The surface that this nanobody covers on its target, a bacterial helix-turn-helix protein, combines short strands, the side of a helix and loops rich in arginine. The outcomes and structures below express a computer model's assessment of the interface, and none comes from an experiment.

Target sequence: MPAKIEIDPYILDTLMRDLVGHDHRPSAYLVYLALVADAVNGRSTLSHAELAGRTGLSKRAVQDALRHLAGRGLVIVTRTHRTEPAVVEPRFPWRERRGTSAG

Starting nanobody: EVQLLESGGGLVQPGGSLRLSCAASGRTFSISVMGWFRQAPGKGREFVATIWRSGGGTYYGDSVKGRFTISRDNSKNTAYLQMNSLRAEDTAVYYCAALRGWADDITNPEEYNYWGQGTQVTVSS

Co-folded model of the target and the binder:
């Protein structure tokens, strides 16, 4: 049986229209999906070249997509030090904007 | 648009403990990483610890590793720094800091978008 990936319905029902329609950035949507599918414990270590291969985009388009996603709060891109590989954390801001549920 | 307020500083004897808090308010959903820096008199801001919002990842400066623990309560938008086994060289103003999403070096204070006012920690007999 092939492996399955579960997708938060918000990504399909709302985020697609936001990124593709409102922002005119379908490449950002494709990169976001690839990161969500790859993430282990909330983090992806895919290189820009690997993301390009998975999405069919150029490396430049991947870089531009990641910067757009970071500006929208949909990913975190960090290095511990400048010479270390980057780690990308997809974010789900719609889950966090509801405020505290525990209080 | 984001405000950070530190608390919990004070005077403590060597070997003692303190817990610092950093409460975030405003547009807090945009904060992705929170951290602590410290500044002793006549010195620059030194990286202490950072915590990612997702996954619970943490990273510590070498001088505090094993003695300090950073944690986060997302329901209160608050980060904590538990400081144990305090030494005189830990005396400093401690600043909470936060960033939104892209940092090429999380130990560099210039990467952080938001800063608190600082809280004094003094370790002396």
């Amino acid at each position: 049986m092939p492996a399955k990936i579960e997708i938060d319905p918000y990504i399909l029902d709302t985020l697609m229209r936001d990124l593709v329609g409102h922002d005119h950035r379908p490449s950002a949507y494709l990169v976001y999906l690839a990161l969500v599918a790859d993430a282990v414990n909330g983090r992806s270590t895919l290189s820009h070249a690997e993301l390009a291969g998975r999405t069919g985009l150029s490396k430049r388009a991947v870089q531009d997509a990641l910067r757009h996603l970071a500006g929208r709060g949909l990913v975190i891109v960090t290095r511990t030090h400048r010479t270390e590989p980057a780690v990308v954390e997809p974010r789900f801001p719609w889950r966090e904007r509801r405020g505290t549920s525990a209080g | 648009e984001v405000q950070l307020l530190e608390s919990g500083g004070g005077l403590v004897q060597p070997g003692g403990s303190l817990r610092l808090s950093c409460a975030a308010s405003g547009r807090t959903f945009s904060i992705s990483v929170m951290g602590w820096f410290r500044q002793a008199p006549g010195k620059g801001r030194e990286f202490v610890a950072t915590i990612w919002r997702s996954g619970g990842g943490t990273y510590y400066g070498d001088s505090v590793k094993g003695r300090f623990t950073i944690s986060r309560d997302n329901s209160k938008n608050t980060a904590y720094l538990q400081m144990n086994s305090l030494r005189a060289e830990d005396t400093a103003v401690y600043y909470c800091a936060a960033l939104r999403g892209w940092a090429d070096d999380i130990t560099n204070p210039e990467e952080y978008n938001y800063w608190g006012q600082g809280t004094q920690v003094t370790v002396s007999s």

Residues are numbered sequentially along each chain, without an antibody numbering scheme. Of the binder's three variable loops, CDR3 runs alongside target V77 to R82, pairing backbone to backbone, and sets W102 against target L66 and R67. CDR2 meets target T78, T80, H81, E89 and R91, while CDR1 rests on target I76.

Each step alters the binder and compares it with the reference, the best design up to that point.

## Step 1: CDR3

L99->I rearranges the branching of a side chain that has no steady contact with the target. Predicted binding is essentially unchanged, and the reference stays. Isoleucine makes no steady contact either, so the interface probably has little means of telling the two apart.

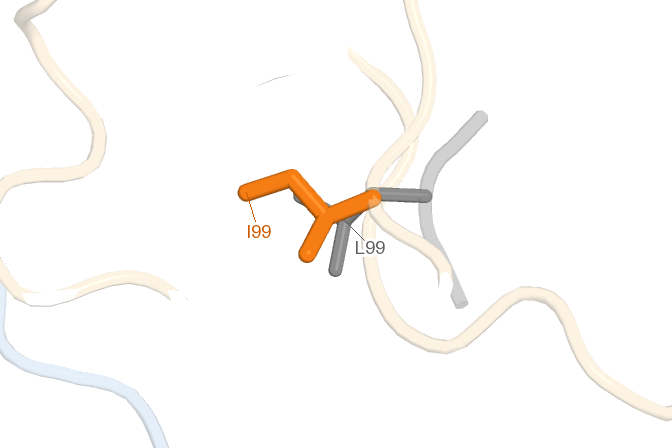
L99->I has no target residue near enough to draw; close-ups show old side chains in gray, new ones in orange and target residues in blue. Each close-up shows one of several predicted models, with close polar atoms joined by dashes; the text follows the consensus of the predictions, so the two can differ.

## Step 2: CDR2

In R53->D + S54->T, the arginine lies against target R91 despite their like charges, and the serine hydrogen-bonds to target E89. The pair is predicted to impair binding and is dropped. The model cannot place this variant reliably. Aspartate looks complementary to R91, but it may sacrifice arginine's packing, or threonine's extra methyl may crowd E89.

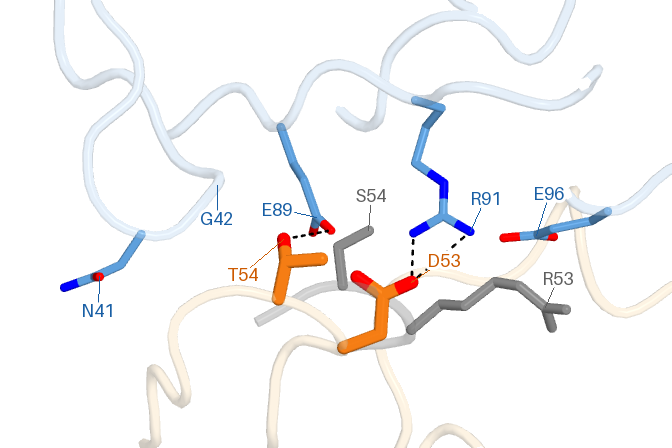
R53->D + S54->T is shown with target N41, G42, E89, R91 and E96.

## Step 3: CDR3

G101->M + D105->A replaces a glycine whose backbone pairs with target V77 and an aspartate that grazes target R79 to R82. Predicted binding is weaker, so neither change is kept. No dependable binding mode emerges. Methionine may be too bulky where the backbones meet, though the loss of aspartate could also matter.

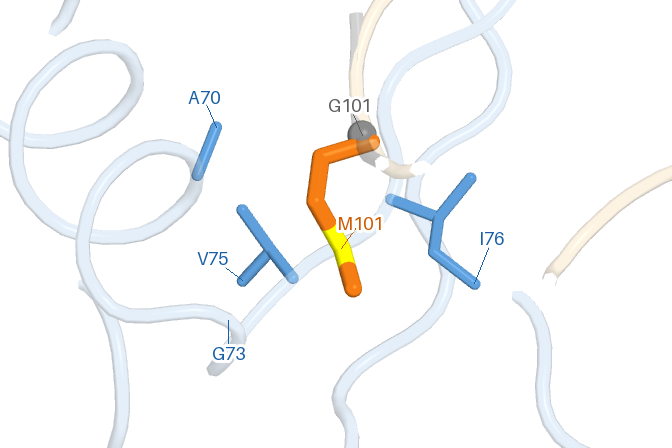
G101->M is shown with target A70, G73, V75 and I76.

## Step 4: CDR2

G56->N adds a polar side chain at a position with no lasting target contact. This is predicted to diminish binding, and the reference stands. The variant's placement is uncertain, and contacts offer no explanation. Glycine may allow a loop shape that asparagine adopts less readily.

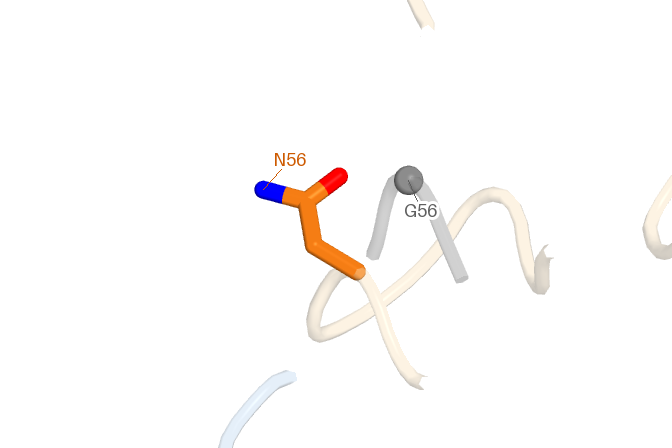
G56->N is shown with no target residue close enough to draw.

## Step 5: CDR1 and CDR2

I31->T + G56->N combines the same asparagine with a smaller, more polar replacement for I31, which brushes target R91. The variant is expected to be a stronger binder and becomes the reference.

T31 has no steady contact, and N56 only skims target R43. Elsewhere in CDR1, however, T28 gains a hydrogen bond to target E96, F29 packs against target G73, and S32 hydrogen-bonds to target R91. Since only T31 separates this variant from step 4, it probably lets CDR1 settle differently. Whether it needs N56 is untested.

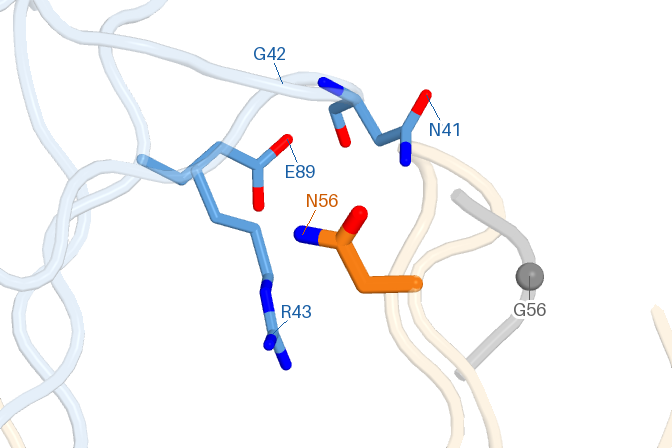
G56->N is shown with target N41, G42, R43 and E89, the old binder laid onto the new pose.

## Step 6: CDR1 and CDR2

T28->D + W52->Y changes the threonine bonded to target E96 and a tryptophan now lightly touching target T78 and E89. Predicted binding is much weaker, and the pair is discarded. The model finds no convincing arrangement. Aspartate could repel E96, and tyrosine may fill tryptophan's space poorly.

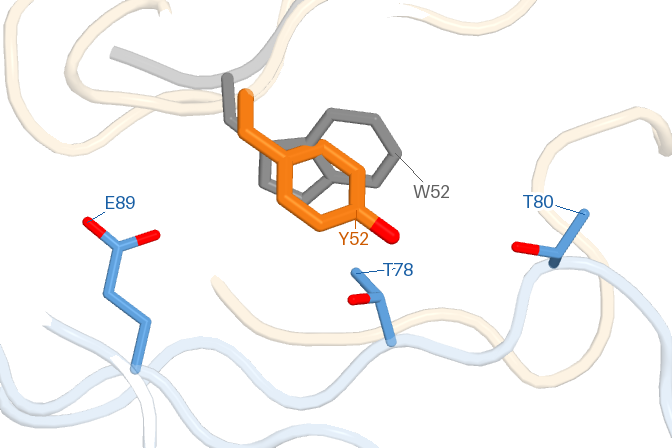
W52->Y is shown with target T78, T80 and E89, the variant laid onto the earlier pose.

## Step 7: CDR3

D104->A removes a carboxylate that forms salt bridges with target R79 and R82, from a residue whose backbone also bonds to R82. The change is predicted to weaken binding greatly and is rejected. The complex can no longer be modelled with confidence. Alanine can still make backbone bonds, so the likely loss is the negative charge that complements these arginines.

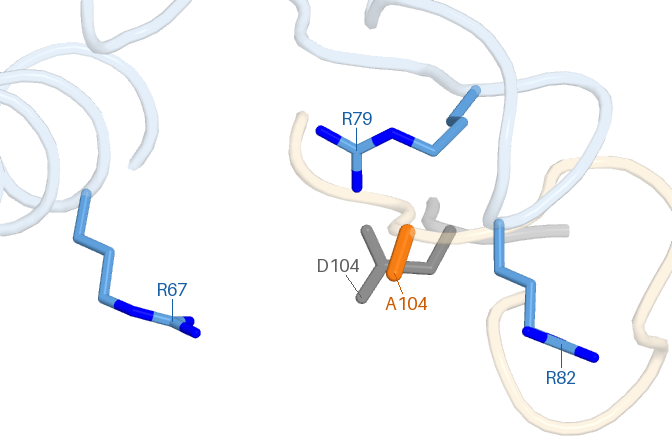
D104->A is shown with target R67, R79 and R82.

## Step 8: CDR1

In S30->Q + S32->D, the first serine has no regular target partner, while the second rests on target I76 and hydrogen-bonds to target R91. The variant is expected to be a far weaker binder, so the reference holds. Its position on the target is unresolved. Aspartate might attract R91, but burying a charge against nonpolar I76 could be costly; glutamine's share is unknown.

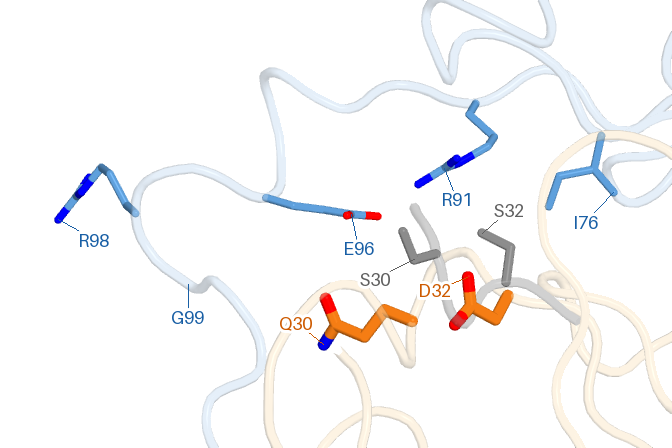
S30->Q + S32->D is shown with target I76, R91, E96, R98 and G99.

## Step 9: CDR1

T28->R + S32->Y enlarges the residues that hydrogen-bond to target E96 and R91, respectively. Together they are predicted to impair binding severely and are set aside. Again no reliable structure results. Arginine could in principle pair with E96, but either large side chain may exceed the room available.

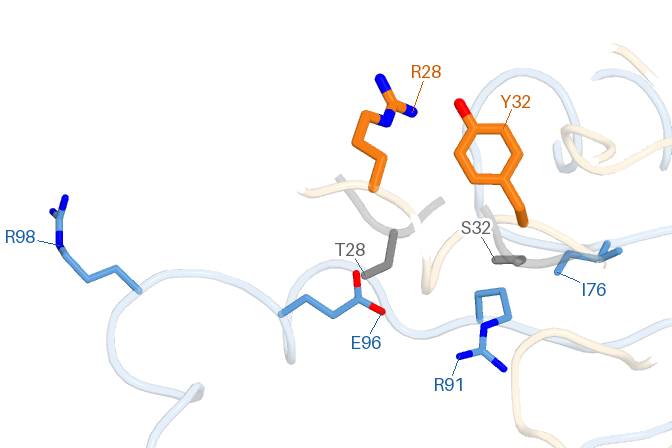
T28->R + S32->Y is shown with target I76, R91, E96 and R98.

## Step 10: CDR2 and CDR3

R53->E + T107->N reverses the charge beside target R91 and replaces a threonine at the fringe of target T80 and H81. The pair is predicted to diminish binding sharply and is not retained. The model settles on no clear complex. As in step 2, an acid at position 53 brings no evident benefit, although both tests include another change that could be responsible.

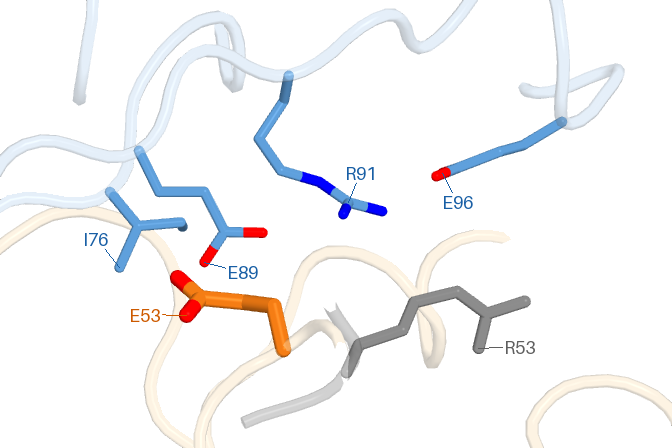
R53->E is shown with target I76, E89, R91 and E96, the variant laid onto the earlier pose.

## Step 11: CDR2

Y59->R replaces a tyrosine that lies against target T80 and hydrogen-bonds to target H81. Predicted binding is far weaker, and tyrosine stays. The variant has no trustworthy placement. A flexible, charged arginine probably cannot reproduce the way a rigid ring both packs and positions a hydroxyl.

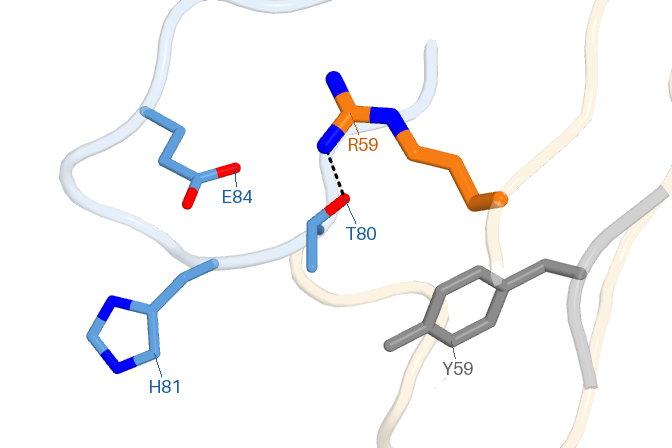
Y59->R is shown with target T80, H81 and E84.

## Step 12: CDR1

T28->I removes the hydroxyl from the residue bonded to target E96 while keeping a branched side chain. This is predicted to weaken binding, so it is dropped. I28 makes no steady contact, F29 leaves target G73, and S32 loses target I76 and R91. The threonine's hydrogen bond may therefore help hold the whole loop in place.

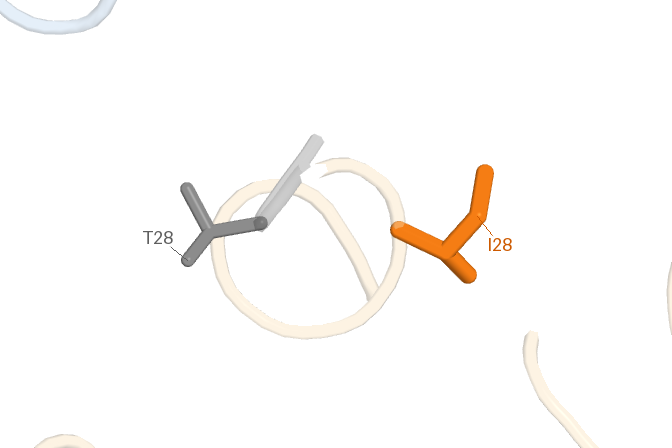
T28->I is shown with the old binder laid onto the new pose and no target residue near enough to draw.

## Step 13: CDR3

G101->S adds a small side chain to the residue whose backbone pairs with target V77. The change is predicted to boost binding and is carried into the reference. Serine keeps the backbone bond and also packs against target A70. It seems to fill a small gap beside the helix, one that the methionine of step 3 may have overfilled.

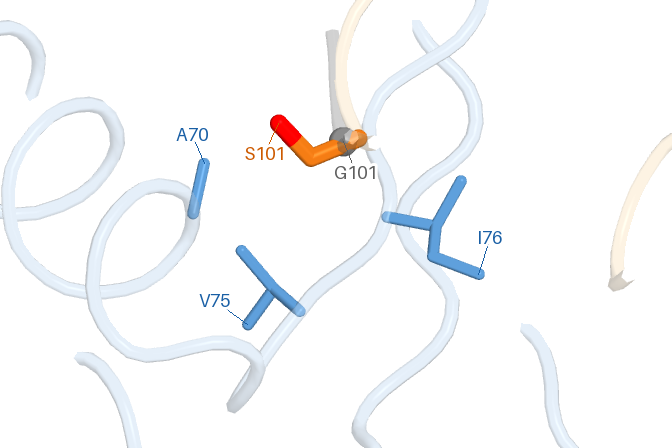
G101->S is shown with target A70, V75 and I76.

## Step 14: CDR3

T107->V swaps a hydroxyl for a methyl on a residue that just reaches target T80 and H81. The variant is expected to be a much weaker binder and is discarded. Valine still grazes T80, but binder D104 loses its salt bridge to target R82. Such small contact differences hardly explain the size of the effect; threonine may support the shape of CDR3.

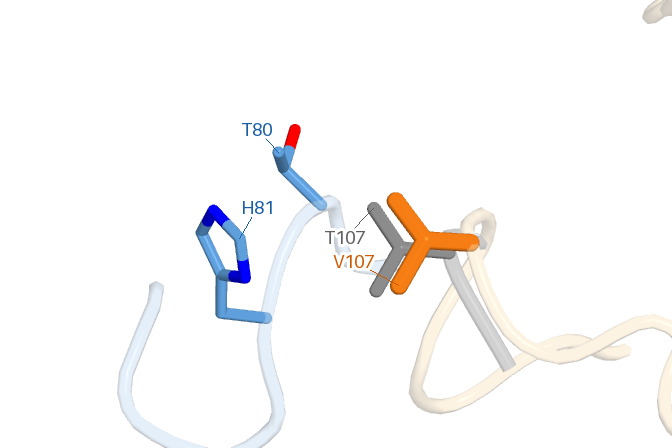
T107->V is shown with target T80 and H81.

## Step 15: CDR3

L99->I + N108->R changes a leucine now in slight contact with target T78 and an asparagine with no stable target contact. The pair is predicted to improve binding, and both changes enter the reference.

I99 touches T78 just as lightly, and R108 finds no steady partner. Binder S54 gains packing against target R43, while D104 loses its salt bridge to target R82, so that bridge alone is unlikely to explain step 14. The benefit looks indirect. L99->I was neutral in step 1, but on a different reference, so neither change can take sole credit.

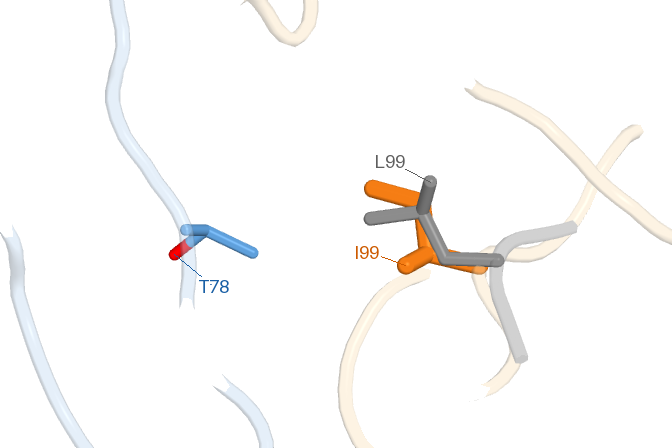
L99->I is shown with target T78.

## Step 16: CDR1 and CDR2

R27->N + G55->S replaces an arginine without a steady target partner and a glycine whose backbone bonds to target N41. Predicted binding is about the same, and the reference is retained. N27 also lacks a partner. S55 trades the N41 bond for packing and hydrogen bonding with target R43, and binder F29 picks up target G73 and R91. Extra contacts evidently need not yield a net gain.

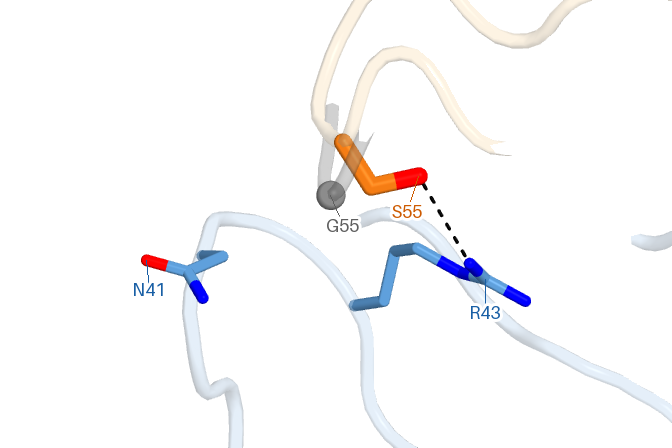
G55->S is shown with target N41 and R43.

## Step 17: CDR2

In S54->R + G57->V, the serine nestles against target G42 and R43 and hydrogen-bonds to R43 and E89, while the glycine skims R43. These changes are predicted to weaken binding markedly and are rejected. R54 packs against G42 and E89 without the hydrogen bonds, V57 still only skims R43, and binder G55 loses its bond to target N41. Added bulk at either position probably displaces the turn.

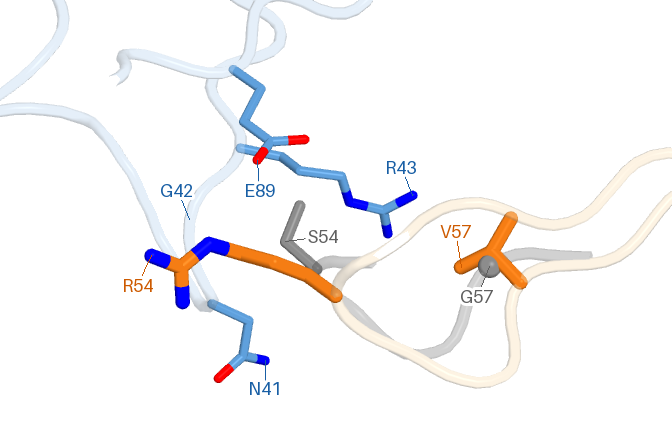
S54->R + G57->V is shown with target N41, G42, R43 and E89.

## Step 18: CDR2

S54->V + Y59->L puts nonpolar residues in place of the serine bonded to target R43 and E89 and the tyrosine bonded to target H81. Predicted binding is weaker, leaving the reference unchanged.

V54 packs against R43 and E89, and L59 against target T80, but those hydrogen bonds disappear. So do the backbone bonds from binder G55 to target N41 and binder I106 to T80, although binder S101 gains a bond to the backbone of target A70. Packing alone apparently cannot replace the polar contacts.

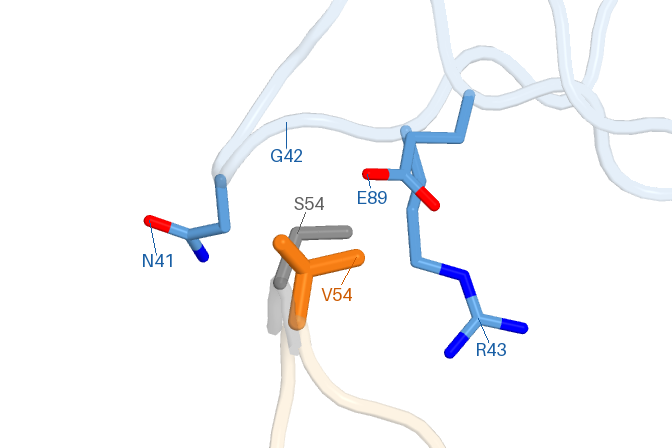
S54->V is shown with target N41, G42, R43 and E89.

## The resulting design

The best design is that of step 15, carrying I31->T + G56->N + L99->I + G101->S + N108->R. It is expected to be a far stronger binder than the starting nanobody, and its interface is modelled with confidence.

Final sequence: EVQLLESGGGLVQPGGSLRLSCAASGRTFSTSVMGWFRQAPGKGREFVATIWRSGNGTYYGDSVKGRFTISRDNSKNTAYLQMNSLRAEDTAVYYCAAIRSWADDITRPEEYNYWGQGTQVTVSS

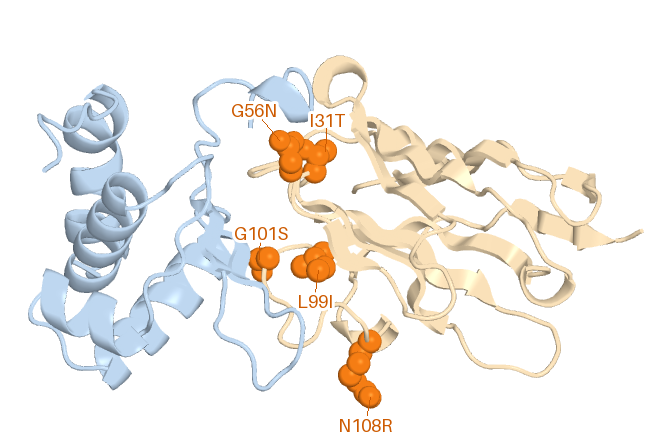
The whole final complex shows the target in pale blue, the binder in pale orange and the side chains that differ from the start as orange spheres.

## What the target wants

The predictions favor a CDR3 that pairs its backbone with target V77, R79, T80 and R82 through binder S101, A103, D104 and I106. Along this stretch they favor a small serine at 101 beside target A70 and an acid at 104 facing target R79. Hydrophobic W102, against target L66, R67, A70 and V77, and I106, against T78 and T80, supply packing, though neither was varied.

Around this core, the favored binder has small polar residues: S54 between target R43 and E89, and S32 against I76 and E89. Aromatic W52 and Y59 hydrogen-bond to target T78 and H81, respectively. Threonine is preferred at 28 and 107 and, alongside N56, at 31, probably for its influence on loop placement.

The predictions argue against removing the charge at 104, putting arginine at 59, or making 28 or 107 nonpolar. With less certainty, because the changes came in pairs, they also discourage bulk at 32, 54 and 101, and acids at 28, 32 or 53, even where a target arginine lies close by.